Researcher: The target is a thioesterase domain-containing protein from Micrococcales: MTDKSSKPETGGTNKTTQATHENHPFATELTEANIPHVAWEYLRHHGPGELVTKLGIVFDTFTVEELTATMPVETNTQVAGILHGGASAALAETLGSFAAALHIVDSGLQGKSPVGVDLNITHHRGGVSGRVRGVCTPAHLGRTTTSHDIKIYDENNKLVATARITNQLIDLR

The starting design is a 66-residue minibinder: MLTVAFKRVSENEFVYLYDDGSVATTRNGEIIAFEPLALTPEDVRRARRSRDMAAYVAEVLRRKRQ

Computed backbone of the complex, before any changes:
């Protein structure tokens, strides 16, 4: 018999890793956003970012070639009662920033930090209810610059918005 | 072991890849399958860089059962 019946941690939902997770100041927010535990040590000062928490952003796929997340319409509406275009932009910015950070870790570029330097977004359709889903894929993964495409869909898979984000990878001092 | 990638593969199922090459599948937050040390370090790197991480992992696991 092996000890392989032990339950491994699964993203932000498993709290069996004692020192890292029990003492993390943002454990609740990181769990709610479904951010994988390997990322938690990098997120001690501000968690997932207050805006991620306020907007209700939750990740569904967390890989270098694809990051996806959802965000509710209801708590993020503009004056006409549909999804705020700025909330869509914030979702796109979040996806691109996390994707650039994941590229840094995956490529051994630890010591660099991504800085968003350009975001272009076009709004094609209003988000009317439920959750929108953002899909982020790389266009360019470099040592100094990343570029990502983001497509945002409603629950009927209709295109709500498209975006492109550029991050510069800078040295931290 | 730490999760290095994951993907939702259905409404209630996720596939998790760990830094040691282990793989877990969950349904409704519960682990329904666990393959310890299933991927080599090179396979982990390839899986993280694939367009469909879950499909890559599934193919590696299929080959190991042959």
């Amino acid at each position: 018999m092996t000890d392989k019946s032990s339950k491994p941690e699964t993203g932000g939902t498993n709290k069996t890793t004692q020192a890292t997770h029990e003492n993390h100041p943002f454990a609740t927010e990181l769990t709610e956003a479904n951010i994988p535990h390997v990322a938690w040590e990098y997120l001690r000062h501000h968690g997932p970012g207050e805006l991620v928490t306020k907007l209700g952003i939750v990740f569904d796929t967390f890989t270098v070639e694809e990051l996806t997340a959802t965000m509710p319409v209801e708590t993020n509406t503009q004056v006409a009662g549909i999804l705020h275009g700025g909330a869509s932009a914030a979702l796109a910015e979040t996806l691109g920033s996390f994707a650039a950070a994941l590229h840094i870790v995956d490529s051994g570029l630890q010591g660099k930090s991504p800085v968003g330097v350009d975001l272009n977004i076009t709004h094609h359709r209003g988000g009317v209810s439920g959750r929108v889903r953002g899909v982020c894929t790389p266009a360019h993964l470099g040592r100094t610059t990343t570029s990502h495409d983001i497509k945002i869909y409603d629950e009927n898979n209709k295109l709500v918005a498209t975006a492109r984000i550029t991050n510069q990878l800078i040295d931290l001092r | 072991m730490l999760t290095v990638a994951f993907k939702r593969v259905s409404e209630n199922e996720f596939v998790y890849l760990y830094d040691d090459g282990s793989v877990a599948t969950t349904r409704n937050g519960e682990i329904i399958a666990f393959e310890p040390l299933a991927l080599t370090p090179e396979d982990v790197r390839r899986a993280r860089r694939s367009r469909d991480m879950a499909a890559y992992v599934a193919e590696v696991l299929r080959r190991k059962r042959q």

Where does it sit?

Modeller: Every structure and binding effect here is computed, not measured. The binder's first strand pairs with the target's Phe59 to Thr63 strand through the backbones of binder Phe6 and Arg8. In its first helix, Arg48 and Arg49 form salt bridges with target Asp106. Binder Thr3, Tyr18 and Ile31 meet a loop near the target's N-terminus.

Researcher: Is the E30K mutant predicted to bind better than the start?

Modeller: No, it is predicted to be comparable. Glu30, on the binder's fourth strand, has no stable target contact, and lysine only grazes target Glu9, so reversing the charge seems to offer little. Binder Thr3 and Tyr18 each lose a hydrogen bond with that glutamate. The start remains the current lead.

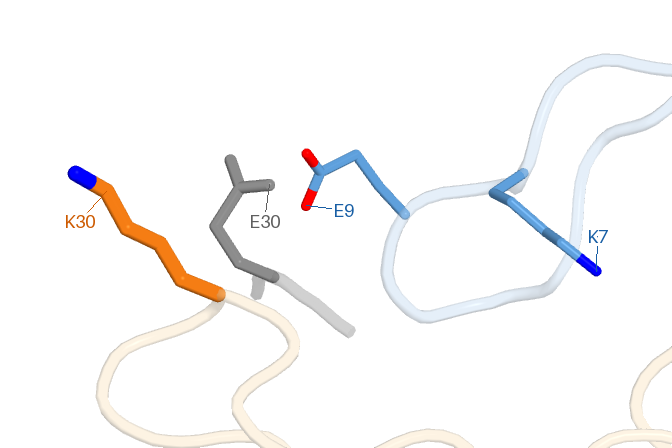
E30K beside target Lys7 and Glu9, with the old side chain gray, the new one orange and target residues blue. Each close-up shows one of several predicted models, with close polar atoms joined by dashes; the text follows the consensus of the predictions, so the two can differ.

Researcher: What is the expected outcome of I31Q?

Modeller: Binding is likely comparable, so the change is left out. On the same binder strand, Ile31 rests against target Lys7, Pro8 and Thr10. The more polar glutamine only brushes that proline, and the pose shifts, costing hydrogen bonds to target Glu9. This suggests those loop contacts contribute little.

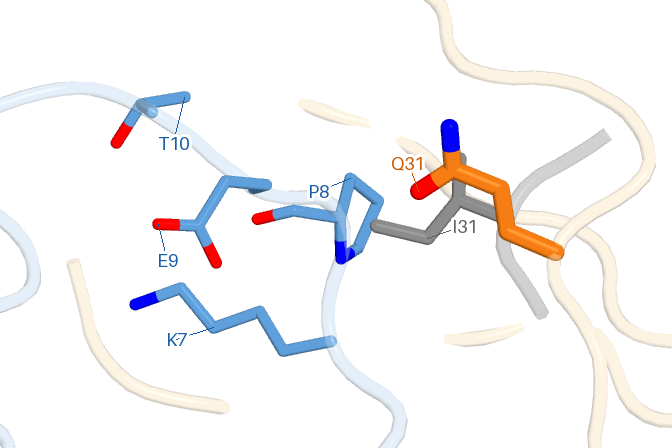
I31Q with target Lys7, Pro8, Glu9 and Thr10.

Researcher: Stronger or weaker for A5L?

Modeller: Weaker, by prediction. Ala5, on the binder's first strand, lies against target Thr63. Leucine may be too bulky for that spot, though the mutant has no reliable pose to confirm it.

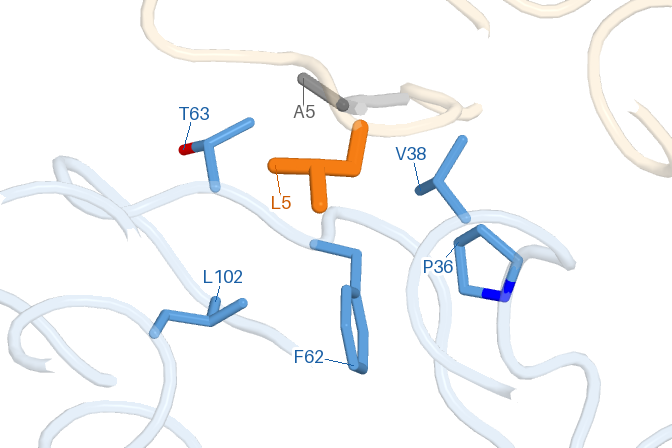
A5L among target Pro36, Val38, Phe62, Thr63 and Leu102.

Researcher: Is R51P predicted to strengthen or weaken binding?

Modeller: Neither; predicted binding stays about the same. Arg51, in a binder loop, only skims target Glu65 and Glu66, so there may be little to lose in this design. The proline mutant's placement is uncertain, and it is not kept.

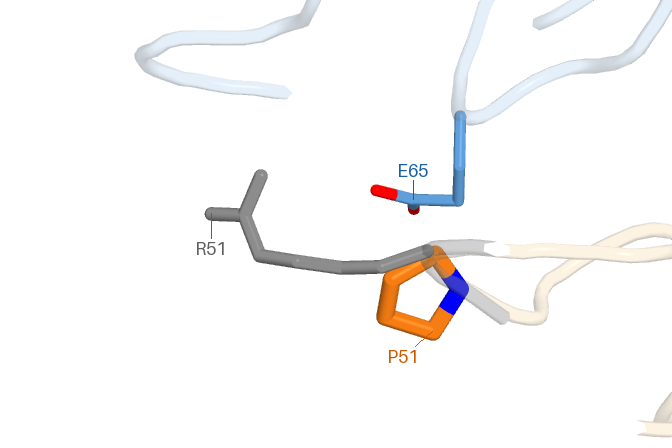
R51P near target Glu65.

Researcher: Would T3I count as affinity-maturing?

Modeller: No, predicted affinity stays flat, and the start is still the current lead. Binder Thr3 hydrogen-bonds to target Glu9 and touches target Pro36. Isoleucine keeps the branching but lacks the hydroxyl, which seems dispensable in this arrangement, although the new contacts are unresolved.

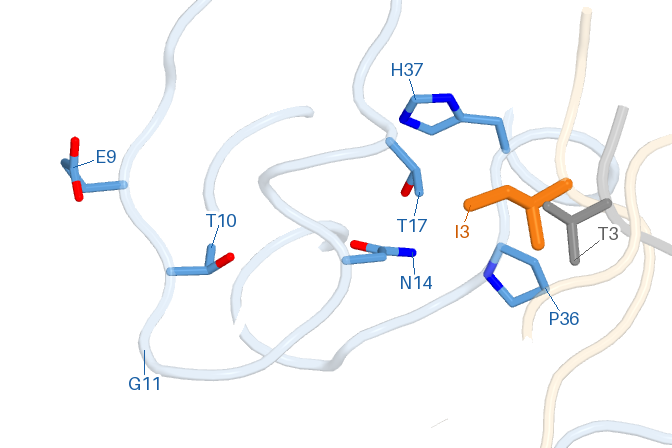
T3I with nearby target residues, including Glu9, Pro36 and His37.

Researcher: Is F14I predicted to be the better binder?

Modeller: Yes, it is predicted better and becomes the current lead. On the binder's second strand, isoleucine sits against target Asp60, as the larger ring did. Elsewhere, binder Leu2 now contacts target His37, and binder Thr3 hydrogen-bonds to that histidine's backbone, while some contacts with target Glu9 disappear. The smaller side chain may let the binder settle differently.

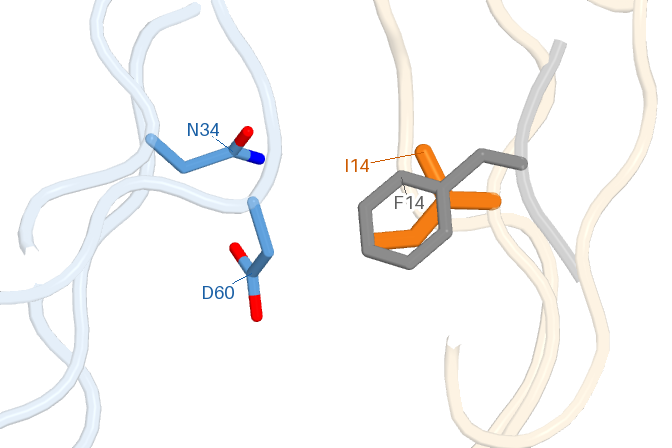
F14I beside target Asn34 and Asp60.

Researcher: How is S50T expected to compare with that lead?

Modeller: Binding is likely much impaired. Ser50, in the loop after the binder's first helix, has only glancing contact with target Glu65. Threonine's extra methyl might crowd the loop, but no dependable pose emerges.

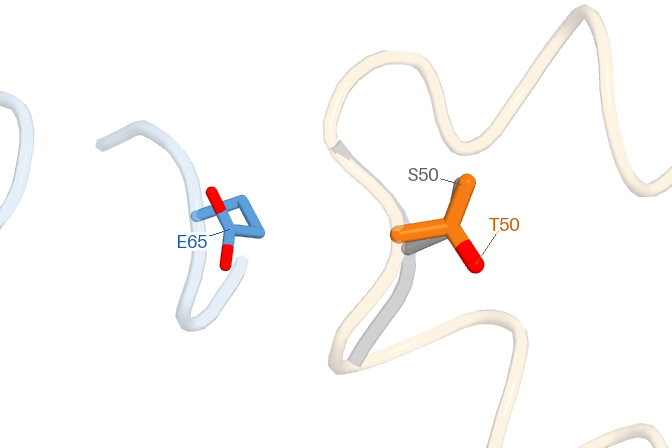
S50T next to target Glu65.

Researcher: Which word suits R48K, stronger or weaker?

Modeller: Far weaker, as modelled. In the current lead, binder Arg48 makes a backbone hydrogen bond with target Val64. Lysine preserves the positive charge, but the mutant cannot be placed reliably, so the contacts leave the drop unexplained.

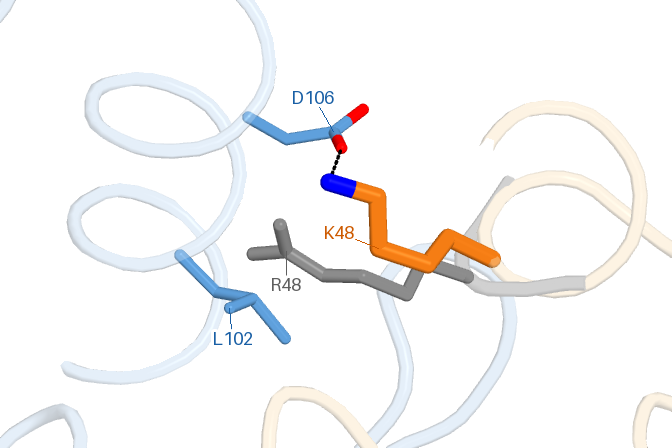
R48K near target Leu102 and Asp106.

Researcher: Should G29N strengthen or weaken binding?

Modeller: It is predicted to weaken it greatly. Binder Gly29 has no lasting target contact, and the mutant's pose is unclear. Glycine allows backbone angles that other residues find harder, so the cause may lie in the binder's own loop.

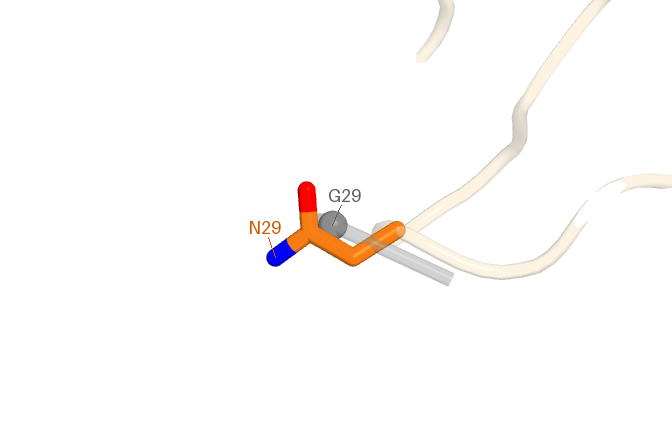
G29N, with no target residue close enough to draw.

Researcher: Would F6M mature affinity?

Modeller: Yes, predicted affinity improves, and the current lead becomes F6M+F14I. Like phenylalanine, binder Met6 nestles among target Asn34, Pro36 and Phe59 through Phe62, keeping the backbone hydrogen bond with target Phe62. The unchanged contacts don't explain the gain, though a flexible hydrophobic chain may fit better than a rigid ring.

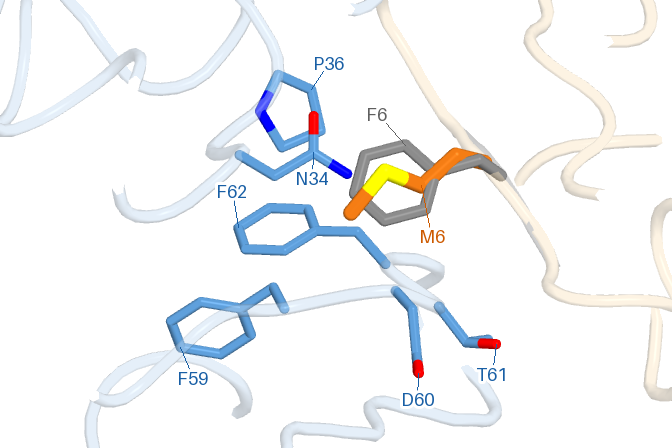
F6M among target Asn34, Pro36 and Phe59 through Phe62.

Researcher: Is M1Q predicted to bind better?

Modeller: No, it is predicted comparable and is not carried forward. The binder's terminal Met1 has no persistent contact, and glutamine just reaches target Thr17 and His37, probably too lightly to matter.

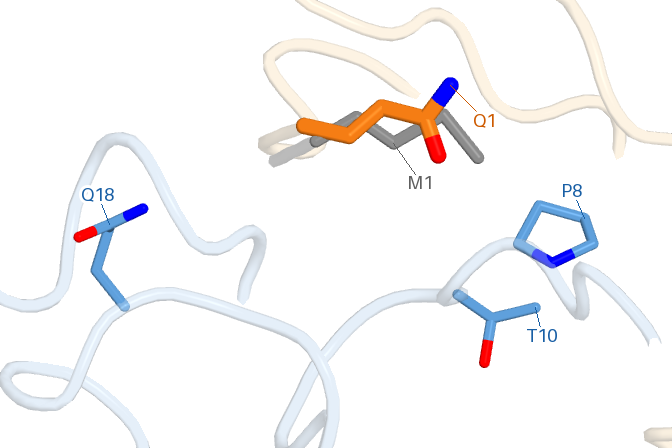
M1Q with target Pro8, Thr10 and Gln18.

Researcher: What is expected of R48K now that the binder carries Met6?

Modeller: Binding is likely much impaired. Here binder Arg48 has both a salt bridge to target Asp106 and the backbone bond to target Val64. Lysine keeps the bridge but loses the backbone bond, suggesting that charge pairing cannot replace a well-placed backbone.

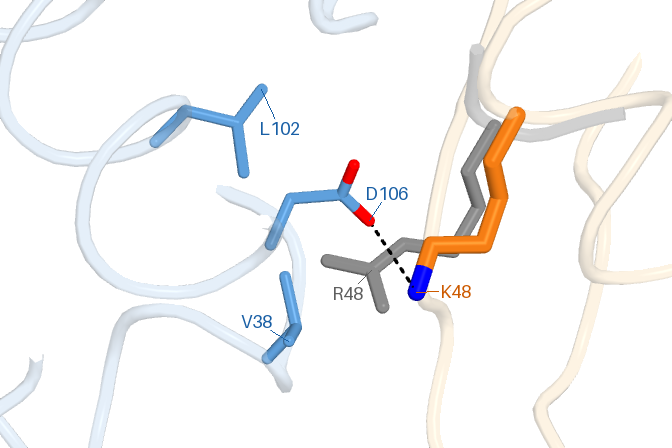
R48K beside target Val38, Leu102 and Asp106.

Researcher: Stronger or weaker with I14R?

Modeller: Much weaker, in the prediction. Binder Ile14 leans on target Asp60. Arginine could in principle pair with that acid, but no trustworthy pose results. A long, charged chain may fit poorly where binder Arg8 already supplies a salt bridge.

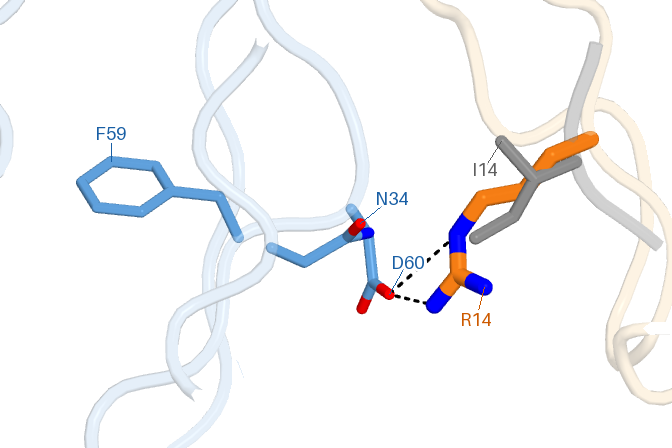
I14R near target Asn34, Phe59 and Asp60.

Researcher: Is R48A predicted to strengthen or weaken binding?

Modeller: It is predicted to strengthen it, and joins the current lead. Binder Ala48 gives up the salt bridge to target Asp106 but keeps the backbone bond to target Val64. Binder Arg49 gains packing against that valine and a backbone bond with target Glu65, while binder Ser50's backbone bonds to target Thr63. Given the lysine results, I infer that a small side chain lets this segment lie closer.

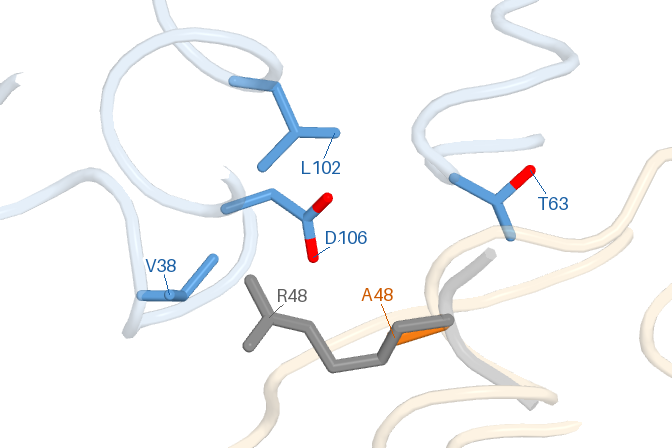
R48A with target Val38, Thr63, Leu102 and Asp106.

Researcher: Would R49N be an affinity-maturing change?

Modeller: No, it sharply erodes predicted affinity. Besides those new contacts, binder Arg49 provides the remaining salt bridge to target Asp106. Short, neutral asparagine cannot form that bridge, a plausible cause, although its pose is undetermined.

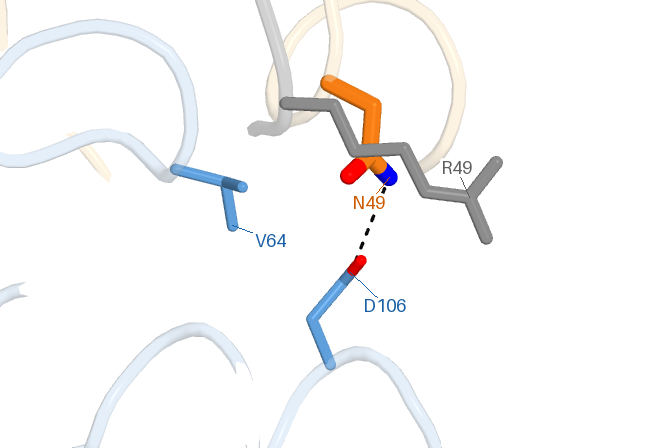
R49N beside target Val64 and Asp106.

Researcher: Is R51P predicted to give a better binder on this lead?

Modeller: No, it is predicted far worse. Binder Arg51 now forms a salt bridge with target Glu65, hydrogen-bonds to its backbone and rests on target Thr137. Proline hardly meets that glutamate, and binder Ala48 and Arg49 lose their backbone bonds to the target. A change tolerated earlier seems costly once this loop is engaged.

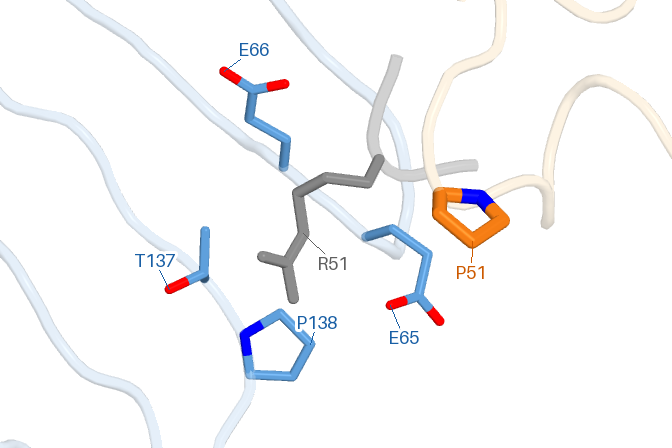
R51P with target Glu65, Glu66, Thr137 and Pro138.

Researcher: What is the expected result of S50N?

Modeller: Binding is likely impaired. Binder Ser50's backbone bond to target Thr63 gives way to faint contact with target Thr63 and Glu65, and binder Arg51 leaves target Thr137. New packing against target Glu9 and Thr10 apparently fails to compensate. As with threonine, the larger side chain may unsettle the loop.

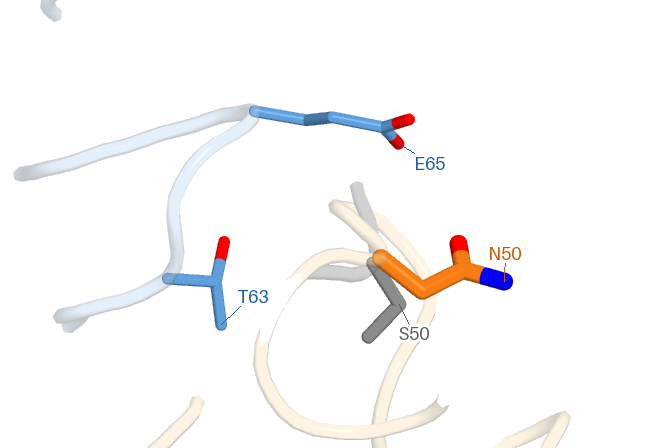
S50N near target Thr63 and Glu65.

Researcher: Is binding stronger or weaker with T3N?

Modeller: Far weaker, as computed. Binder Asn3 retains the backbone bonds to target His37 and Val38, but loses those that threonine's hydroxyl makes with the histidine. Binder Arg49 and Ser50 also lose backbone bonds to the target. The hydroxyl seems to matter now that it engages target His37, which it does not in the starting design.

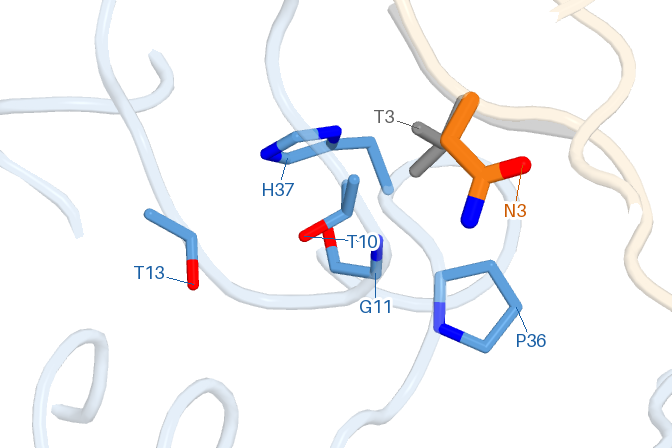
T3N with nearby target residues, including Thr10, Pro36 and His37.

Researcher: Which design comes out best overall?

Modeller: F6M+F14I+R48A, which is predicted to bind far better than the start and has a confidently modelled interface. Its sequence is: MLTVAMKRVSENEIVYLYDDGSVATTRNGEIIAFEPLALTPEDVRRAARSRDMAAYVAEVLRRKRQ

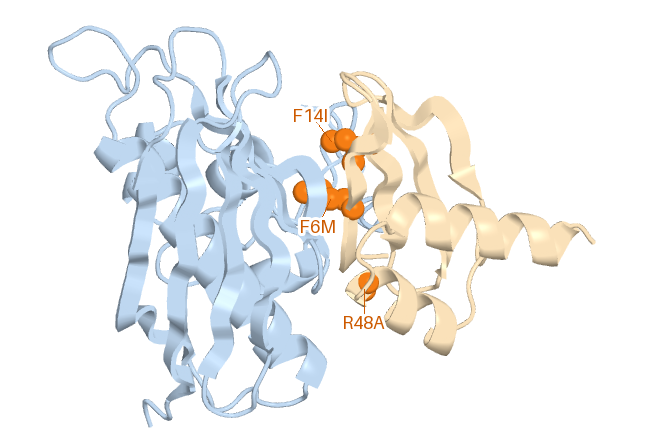
The final complex, with the target pale blue, the binder pale orange and the F6M+F14I+R48A side chains as orange spheres.

Researcher: What does this target want from a binder?

Modeller: The predictions favor backbone hydrogen bonds along target Asp60 to Glu65 and at target His37 and Val38, supported by side chains that fit without crowding. On the binder's strands, that means small Ala5, flexible hydrophobic Met6 and compact Ile14, with Lys7 and Arg8 pairing with target Glu66 and Asp60. Binder Thr3 offers its hydroxyl to target His37. Further along the binder, small Ala48 and Ser50 alternate with Arg49 and Arg51, which reach target Asp106 and Glu65.

They disfavor extra bulk at binder positions 5 and 50, arginine at 14, lysine at 48, asparagine at 3, 29 or 49, and proline at 51 once that loop is engaged. Above all, they favor keeping the backbone pairing, even at the cost of a salt bridge.